# Fitting a helical minibinder to PilZ

The site on PilZ, a pilus assembly protein from Desulfuromonas sp., posed a problem of mixed chemistry. Its strands and loops presented hydrophobic side chains among threonines and charged residues. Covering a greasy surface is generally favorable, but any polar group buried along the way loses its water and needs a new partner.

The target sequence: MGHDKRKDARYRKRLTLKFGTGDDVSRVGFTEDISETGIFIRSTAPVAPNTILTVEITTLKEEKILLRGRIMWAKKVPQNMMHRIKGGMGLLITEFIENEEIYRLLCEYRRNL

The starting minibinder, 74 residues long: HLSEEEFKEKIEELIKEAGVEKKDYTKGIALNIILYAEFLVEYSNGNMSKEELEEEHKEHVEHMKEIIEIRRAQ

Here is the predicted structure of the unmutated complex.
């Protein structure tokens, strides 16, 4: 049943999300991947490191996951450079507000693919 | 650079290719469309290659189809 089980697997199916500081989550982005402790968020306007973000993930089933995290790194892809490096930001999850169980299930689903 | 008409055409093509109907408009669908529009702006400004936009187009269509499939299976 899963002889290709990956240690530290990251869920790579795209999830659409909104993010912002405090209670105002108005920016749109998506996950490049997720893990139990972190999210690689793709966005056209990454946020500076050490910013605390509230993140609202909308699942394929239209479920809401709400969490907070700290931006650990941010990178914007230069317009005139190669397209092999994708811009975005790495978020360390510090707090789950809603539906942590659903988030953990998403991480588990990646391990069984 | 994309004209306003070209922007609208690309959004309509995305919606049509994904098979989105008015009854399918959920938060997930709306966010996908908004995100795709942001990528079109990046493309229009020269911040994204045509190949990258085509990749994002494919990903957005697939994502929206999956949302719709899940909803219709209920």

All structures and binding outcomes here were predicted computationally, not measured.

In the starting model, the binder's helix 2 lay across the target's strands, with L31, I34, L35 and F39 covering the target's T16, K18, V28, G29 and F30. Helix 3 reached from the target's R14 and R42 to its L60. Each candidate carried one or more swaps, chosen by a script, and was compared with the parent sequence, meaning the best design up to that point.

## Helix 3 and the target's loops

The first candidate swapped H to L at position 63, in helix 3, and was predicted to be a worse binder than the parent sequence. The histidine had hydrogen-bonded to the backbone of the target's R14 and rested against its L60. With leucine, the binder adopted a different pose, and position 63 met the target's W73 and K75. A leucine side chain cannot form hydrogen bonds, so the swap may have removed a polar contact that helped to locate the helix.

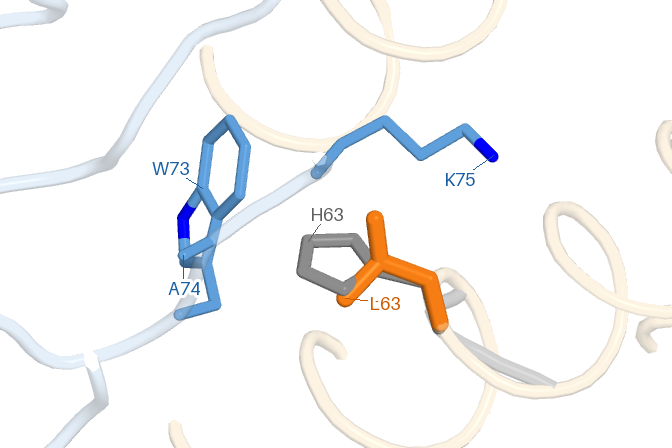
H to L at position 63, with the old binder laid onto the new pose, showing the old side chain in gray, the new one in orange and the target's W73, A74 and K75 in blue. Throughout, dashed lines are the polar contacts of just the one model drawn; some don't hold up in repeat predictions, and the text doesn't count them.

Changing E to L at position 52, also in helix 3, was neutral for predicted binding. The glutamate had only grazed the target's H83, whereas leucine settled against M82 and H83. The added hydrophobic contact brought no evident benefit, and the swap was not kept.

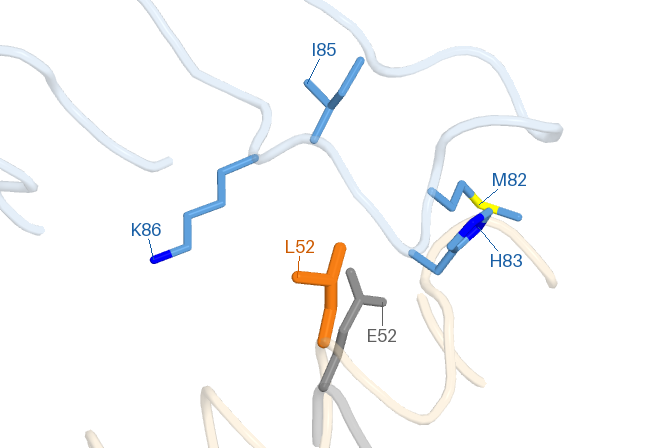
E to L at position 52, with the target's M82, H83, I85 and K86.

## The strand face and its charged rim

Per the model, L to I at position 35, in helix 2, probably enhanced recognition of the target. Isoleucine kept the leucine's contacts with the target's V28, G29 and F30 and also reached T16. Elsewhere, the binder's H60 gained a hydrogen bond to the target's R14, and the binder's H63 traded the target's L60 for L15. Isoleucine is the same size as leucine but branches closer to the backbone, a shape that may have fitted these strands better. This candidate became the parent sequence.

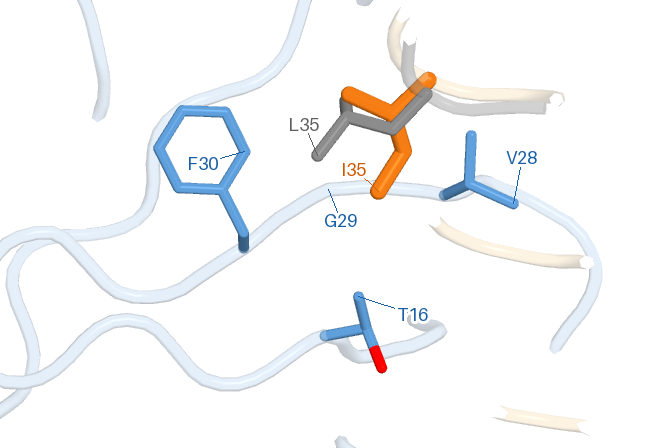
L to I at position 35, with the target's T16, V28, G29 and F30.

The next candidate combined N to A at position 32 and F to R at position 39, in helix 2, with E to D at positions 52 and 55, in helix 3. It was predicted to be a far worse binder than the parent sequence, and could not be placed reliably on the target. In the parent, F39 had lain against the target's F30 and T44, N32 had brushed the target's T16, and neither glutamate had made a lasting contact. Putting a charge where an aromatic ring had been was a plausible cause, though no swap was isolated. All were dropped.

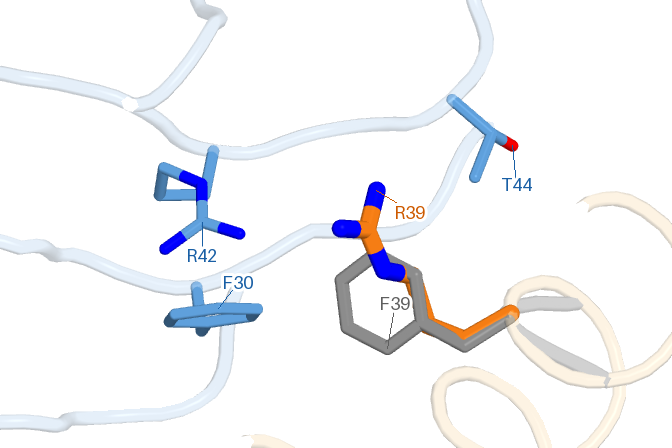
F to R at position 39, laid onto the parent's pose, with the target's F30, R42 and T44.

Together, E to K at position 6, K to E at position 27, I to L at position 35 and N to I at position 47 hurt predicted binding badly. In helix 2, K27 had formed a salt bridge with the target's E56. The new glutamate paired with the target's K18 and K64 instead, but sat close to the negative charge of that same E56. Leucine at 35 gave up the target's T16, and the binder's H60 lost its bond to the target's R14. Position 6, in helix 1, and position 47, in a loop, made little or no contact either way. Charge repulsion and the reversal of the earlier gain may both have contributed, and the parent stood.

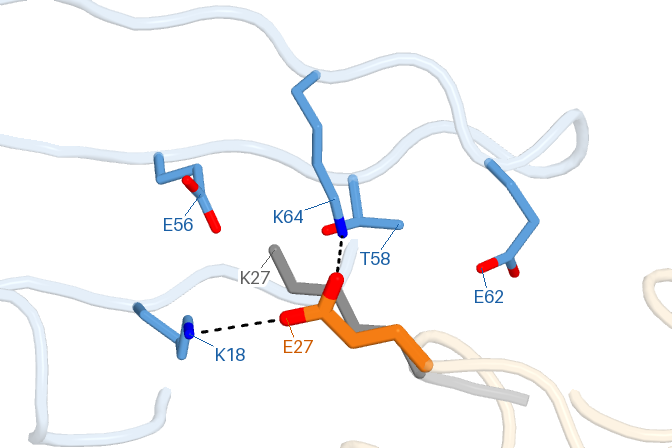
K to E at position 27, with the target's K18, E56, T58, E62 and K64.

Another candidate carried T to R at position 26, E to N at position 52, E to L at position 66 and I to M at position 70. Per the model, it probably impaired recognition severely, and no dependable pose emerged. In the parent, the loop residue T26 had hydrogen-bonded to the target's E62. On helix 3, E66 had paired with the target's K13, I70 had leaned on the target's L60 and K61, and E52 had lacked a steady partner. Disturbing several rim contacts at once may have been too much, but the blame could not be assigned, and none of the swaps was kept.

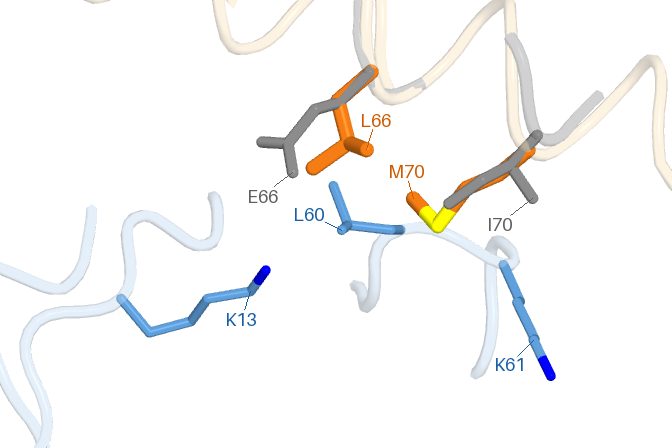
I to M at position 70 and E to L at position 66, laid onto the parent's pose, with the target's K13, L60 and K61.

## Helix 2 and the loop beyond it

The variant with E to S at position 38, in helix 2, was a better predicted binder than the parent sequence. Glutamate had hydrogen-bonded to the target's T44, and serine kept that bond while also nestling against the threonine. A short, neutral side chain may have offered the same polar partnership without the cost of confining a flexible, charged one. Serine was carried forward alongside I35.

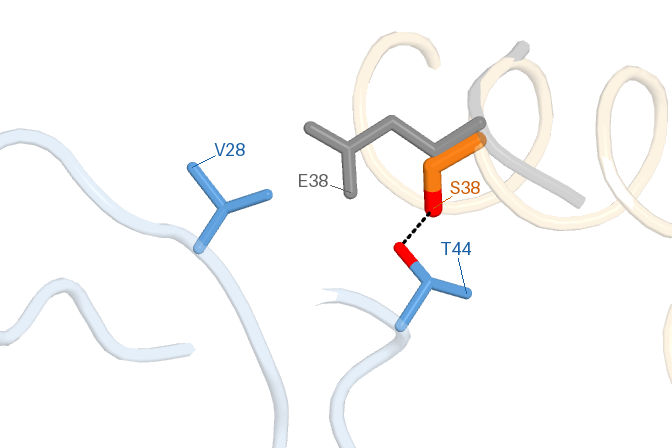
E to S at position 38, with the target's V28 and T44.

Swapping N to K at position 47, in the loop after helix 2, was neutral for modelled binding. Asparagine had only skimmed the target's Q79, and lysine found no consistent partner. There was apparently little to lose here, and asparagine stayed.

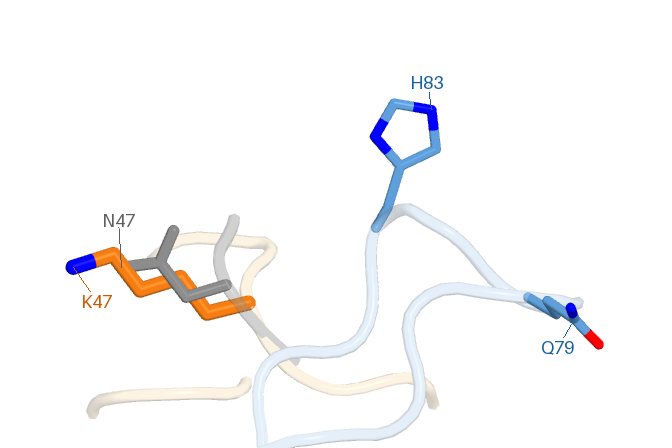
N to K at position 47, with the target's Q79 and H83.

## The far end of helix 3

According to the model, E to R at position 66 probably impaired recognition greatly. In this parent, the glutamate had rested on the target's L60. Arginine instead lay against the target's M72 and W73, with the binder in another pose. Since E66 had paired with the target's K13 in earlier models, a positive charge may have been unwelcome in the original location. The swap was discarded.

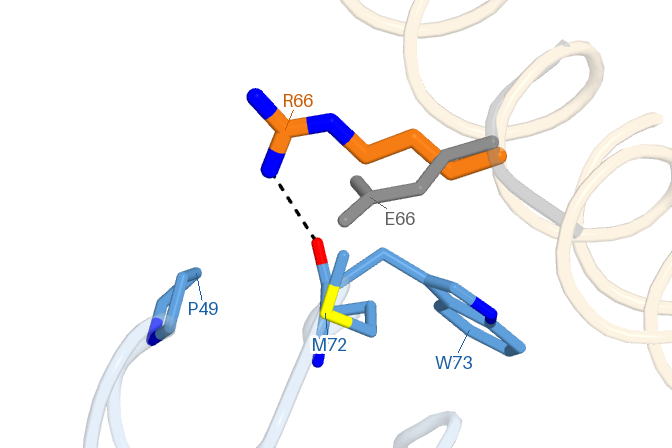
E to R at position 66, with the old binder laid onto the new pose, beside the target's P49, M72 and W73.

The candidate with I to V at position 70 was predicted to be about as good a binder as the parent sequence. Isoleucine had touched the target's L60, and valine, although a carbon smaller, met L60 and K61. Either branched side chain seemed adequate for this loop, and the parent was left unchanged.

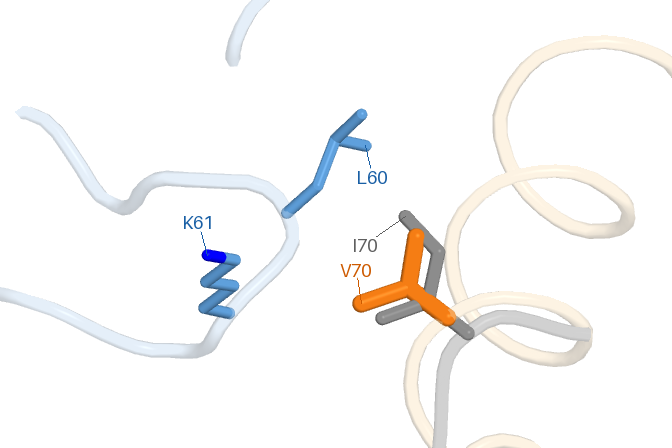
I to V at position 70, with the target's L60 and K61.

Changing H to W at position 63 hurt predicted binding severely. Histidine had bonded to the backbone of the target's R14 while fitting against R14 and L15, but the tryptophan variant had no trustworthy placement. Tryptophan can also donate a hydrogen bond, so its greater bulk or different geometry may have been the obstacle. Histidine was retained.

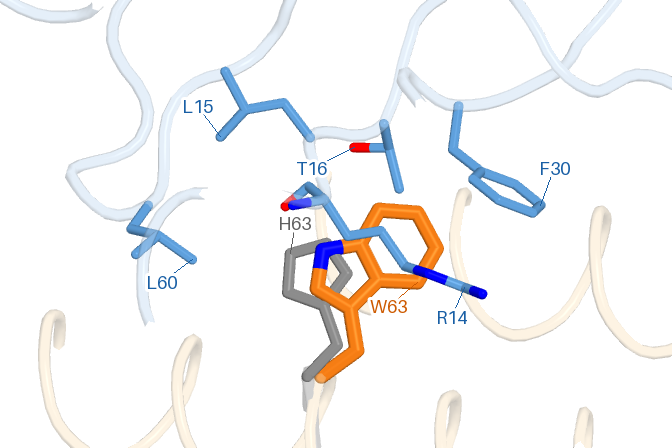
H to W at position 63, laid onto the parent's pose, with the target's R14, L15, T16, F30 and L60.

## Around the target's F30

Per the model, F to I at position 39, in helix 2, probably weakened recognition by a wide margin. Phenylalanine had spanned the target's F30 and T44, while isoleucine reached only F30. Farther away, the binder's T26 and K27 lost contacts with the target's E62 and E56. New contacts on helix 3, including salt bridges to the target's R14 and K13, did not compensate. The broad, flat ring may have helped to seat all of helix 2, and it stayed in the parent.

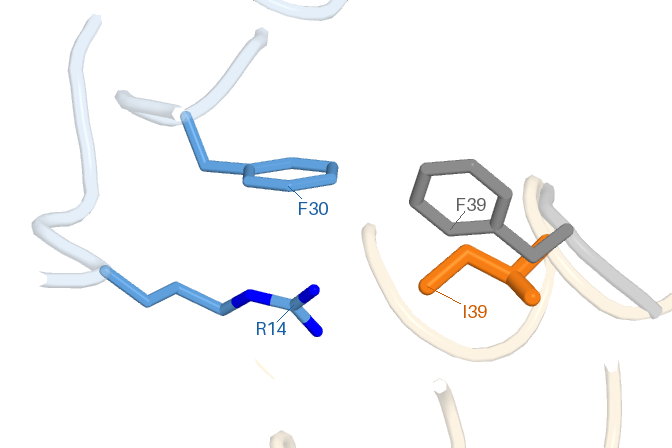
F to I at position 39, with the old binder laid onto the new pose, beside the target's R14 and F30.

The next candidate combined A to I at position 30 and L to V at position 40, in helix 2, with H to F at position 60 and I to V at position 70, in helix 3. It was predicted to be a better binder than the parent sequence, and all four swaps were carried forward. Position 60 exchanged a hydrogen bond to the target's R14 for contact with the target's F30, and V70 again met the target's L60 and K61. The binder's positions 30 and 40 had no regular contact with the target before or after.

Other contacts shifted too. The binder's N32 and H63 gained hydrogen bonds to the target's T16, and its I67 reached the target's L60. Meanwhile, its I35, E59 and H63 eased away from the target's T16, R14 and L15, respectively, so the reach of I35 to T16 was evidently dispensable. Another aromatic ring against the target's F30 was an appealing explanation for the gain, especially as valine at 70 had been neutral alone, but no candidate isolated it.

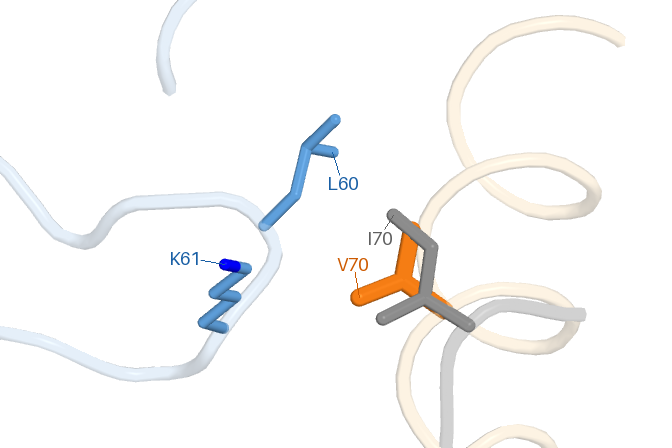
I to V at position 70, with the target's L60 and K61.

## Helix 3, from the target's arginines to its L60

Swapping H to S at position 63 hurt computed binding greatly. Histidine had lain against the target's R14 and hydrogen-bonded to its T16, whereas serine scarcely reached R14. The binder's N32 and S38 also lost their bonds to the target's T16 and T44, although I35 and E59 regained some contact. Histidine stayed. With leucine, tryptophan and serine all faring worse, the position seemed to need both a medium-sized ring and a well-placed polar group.

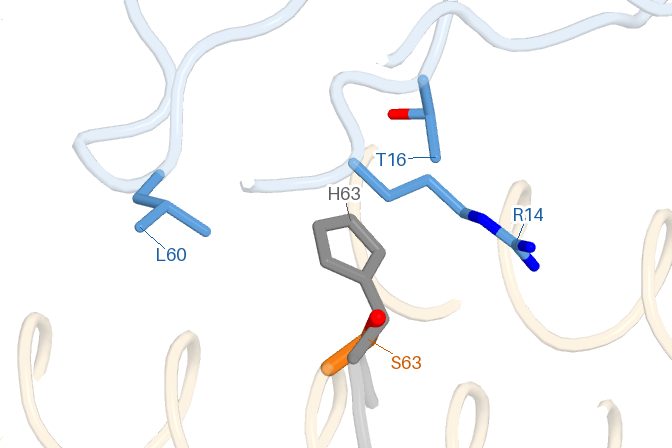
H to S at position 63, with the target's R14, T16 and L60.

In the model, E to Q at position 56 of the binder probably impaired recognition. The glutamate had formed salt bridges with the target's R14 and R42, while glutamine managed only a hydrogen bond to R14. The binder's I67 also left the target's L60, and a backbone hydrogen bond between the binder's G46 and the target's Q79 disappeared. Because glutamine is nearly the same shape as glutamate, the missing charge was the likely cause. The parent kept its glutamate.

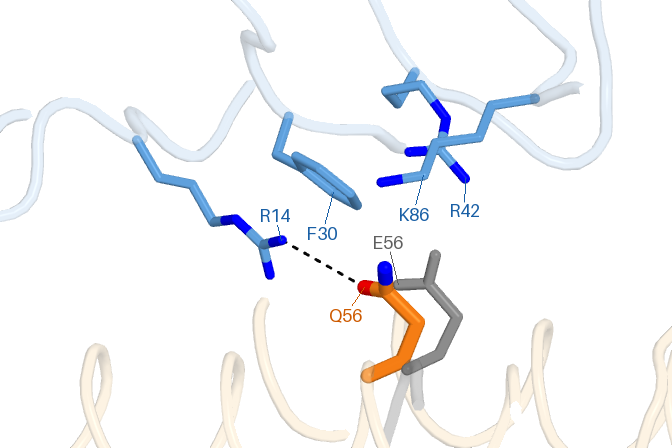
E to Q at position 56, with the target's R14, F30, R42 and K86.

With E to P at position 59, the candidate was expected to bind about as well as the parent sequence. Glutamate had made only glancing contact with the target's R14, and proline was similarly loose against R10, Y11 and R14. The bond from the binder's G46 to the target's Q79 vanished here too, suggesting that it mattered little. Proline usually strains a helix, and the contacts did not explain why it was tolerated. It was not adopted.

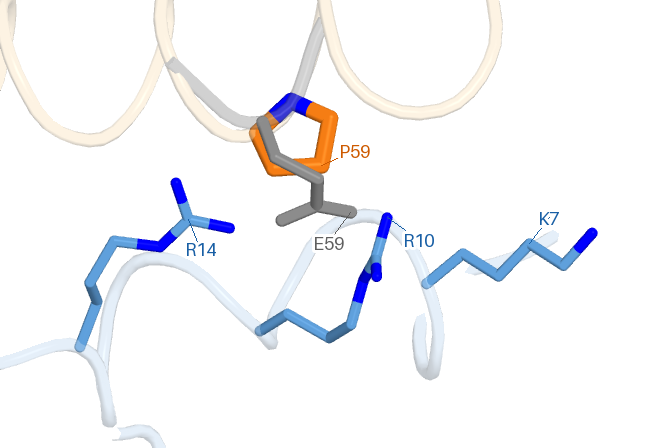
E to P at position 59, with the old binder laid onto the new pose, beside the target's K7, R10 and R14.

Changing V to A at position 70 hurt predicted binding. Valine had covered the target's L60 and K61, while alanine touched only L60. Isoleucine had done as well as valine without reaching K61, so the likelier problem was that a lone methyl group offered too little hydrophobic surface. Valine stayed.

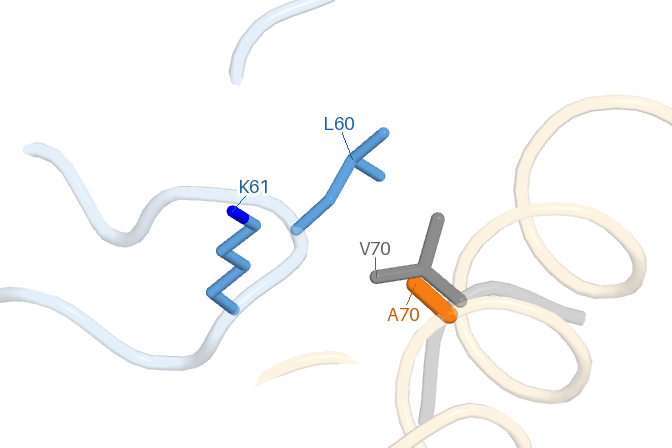
V to A at position 70, with the target's L60 and K61.

## The whole interface

The best design carried A to I at position 30, L to I at 35, E to S at 38, L to V at 40, H to F at 60 and I to V at 70. It was predicted to bind far better than the starting design, with a confidently modelled interface.

Its sequence: HLSEEEFKEKIEELIKEAGVEKKDYTKGIILNIIIYASFVVEYSNGNMSKEELEEEHKEFVEHMKEIIEVRRAQ

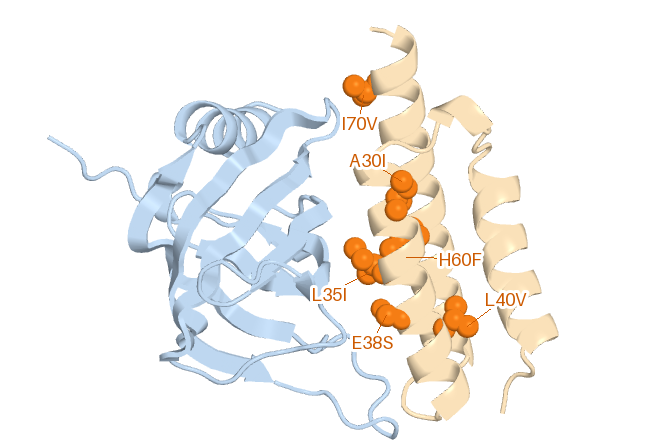
The final complex, with the target in pale blue, the binder in pale orange and the side chains that differ from the start as orange spheres.

For this target, the predictions favored a carefully shaped hydrophobic center: isoleucine at binder position 35 over the target's V28, G29 and F30, and phenylalanine at 39 across the target's F30 and T44. Phenylalanine at 60 joined that patch, though its support came only from a group of swaps. At 70, valine or isoleucine supplied enough bulk against the target's L60.

Around that center, they favored specific polar partners: histidine at 63 beside the target's R14 and T16, glutamate at 56 for the target's R14 and R42, and a small serine at 38 for the target's T44. The binder's T26 and K27 held the target's acidic E62 and E56, but were changed only in combination with other swaps.

The predictions argued against replacing the binder's H63, removing the ring at 39, neutralizing 56, putting arginine at 66 or trimming 70 to alanine. Single swaps at the lightly engaged positions 47, 52 and 59 made little predicted difference, even when they added contact.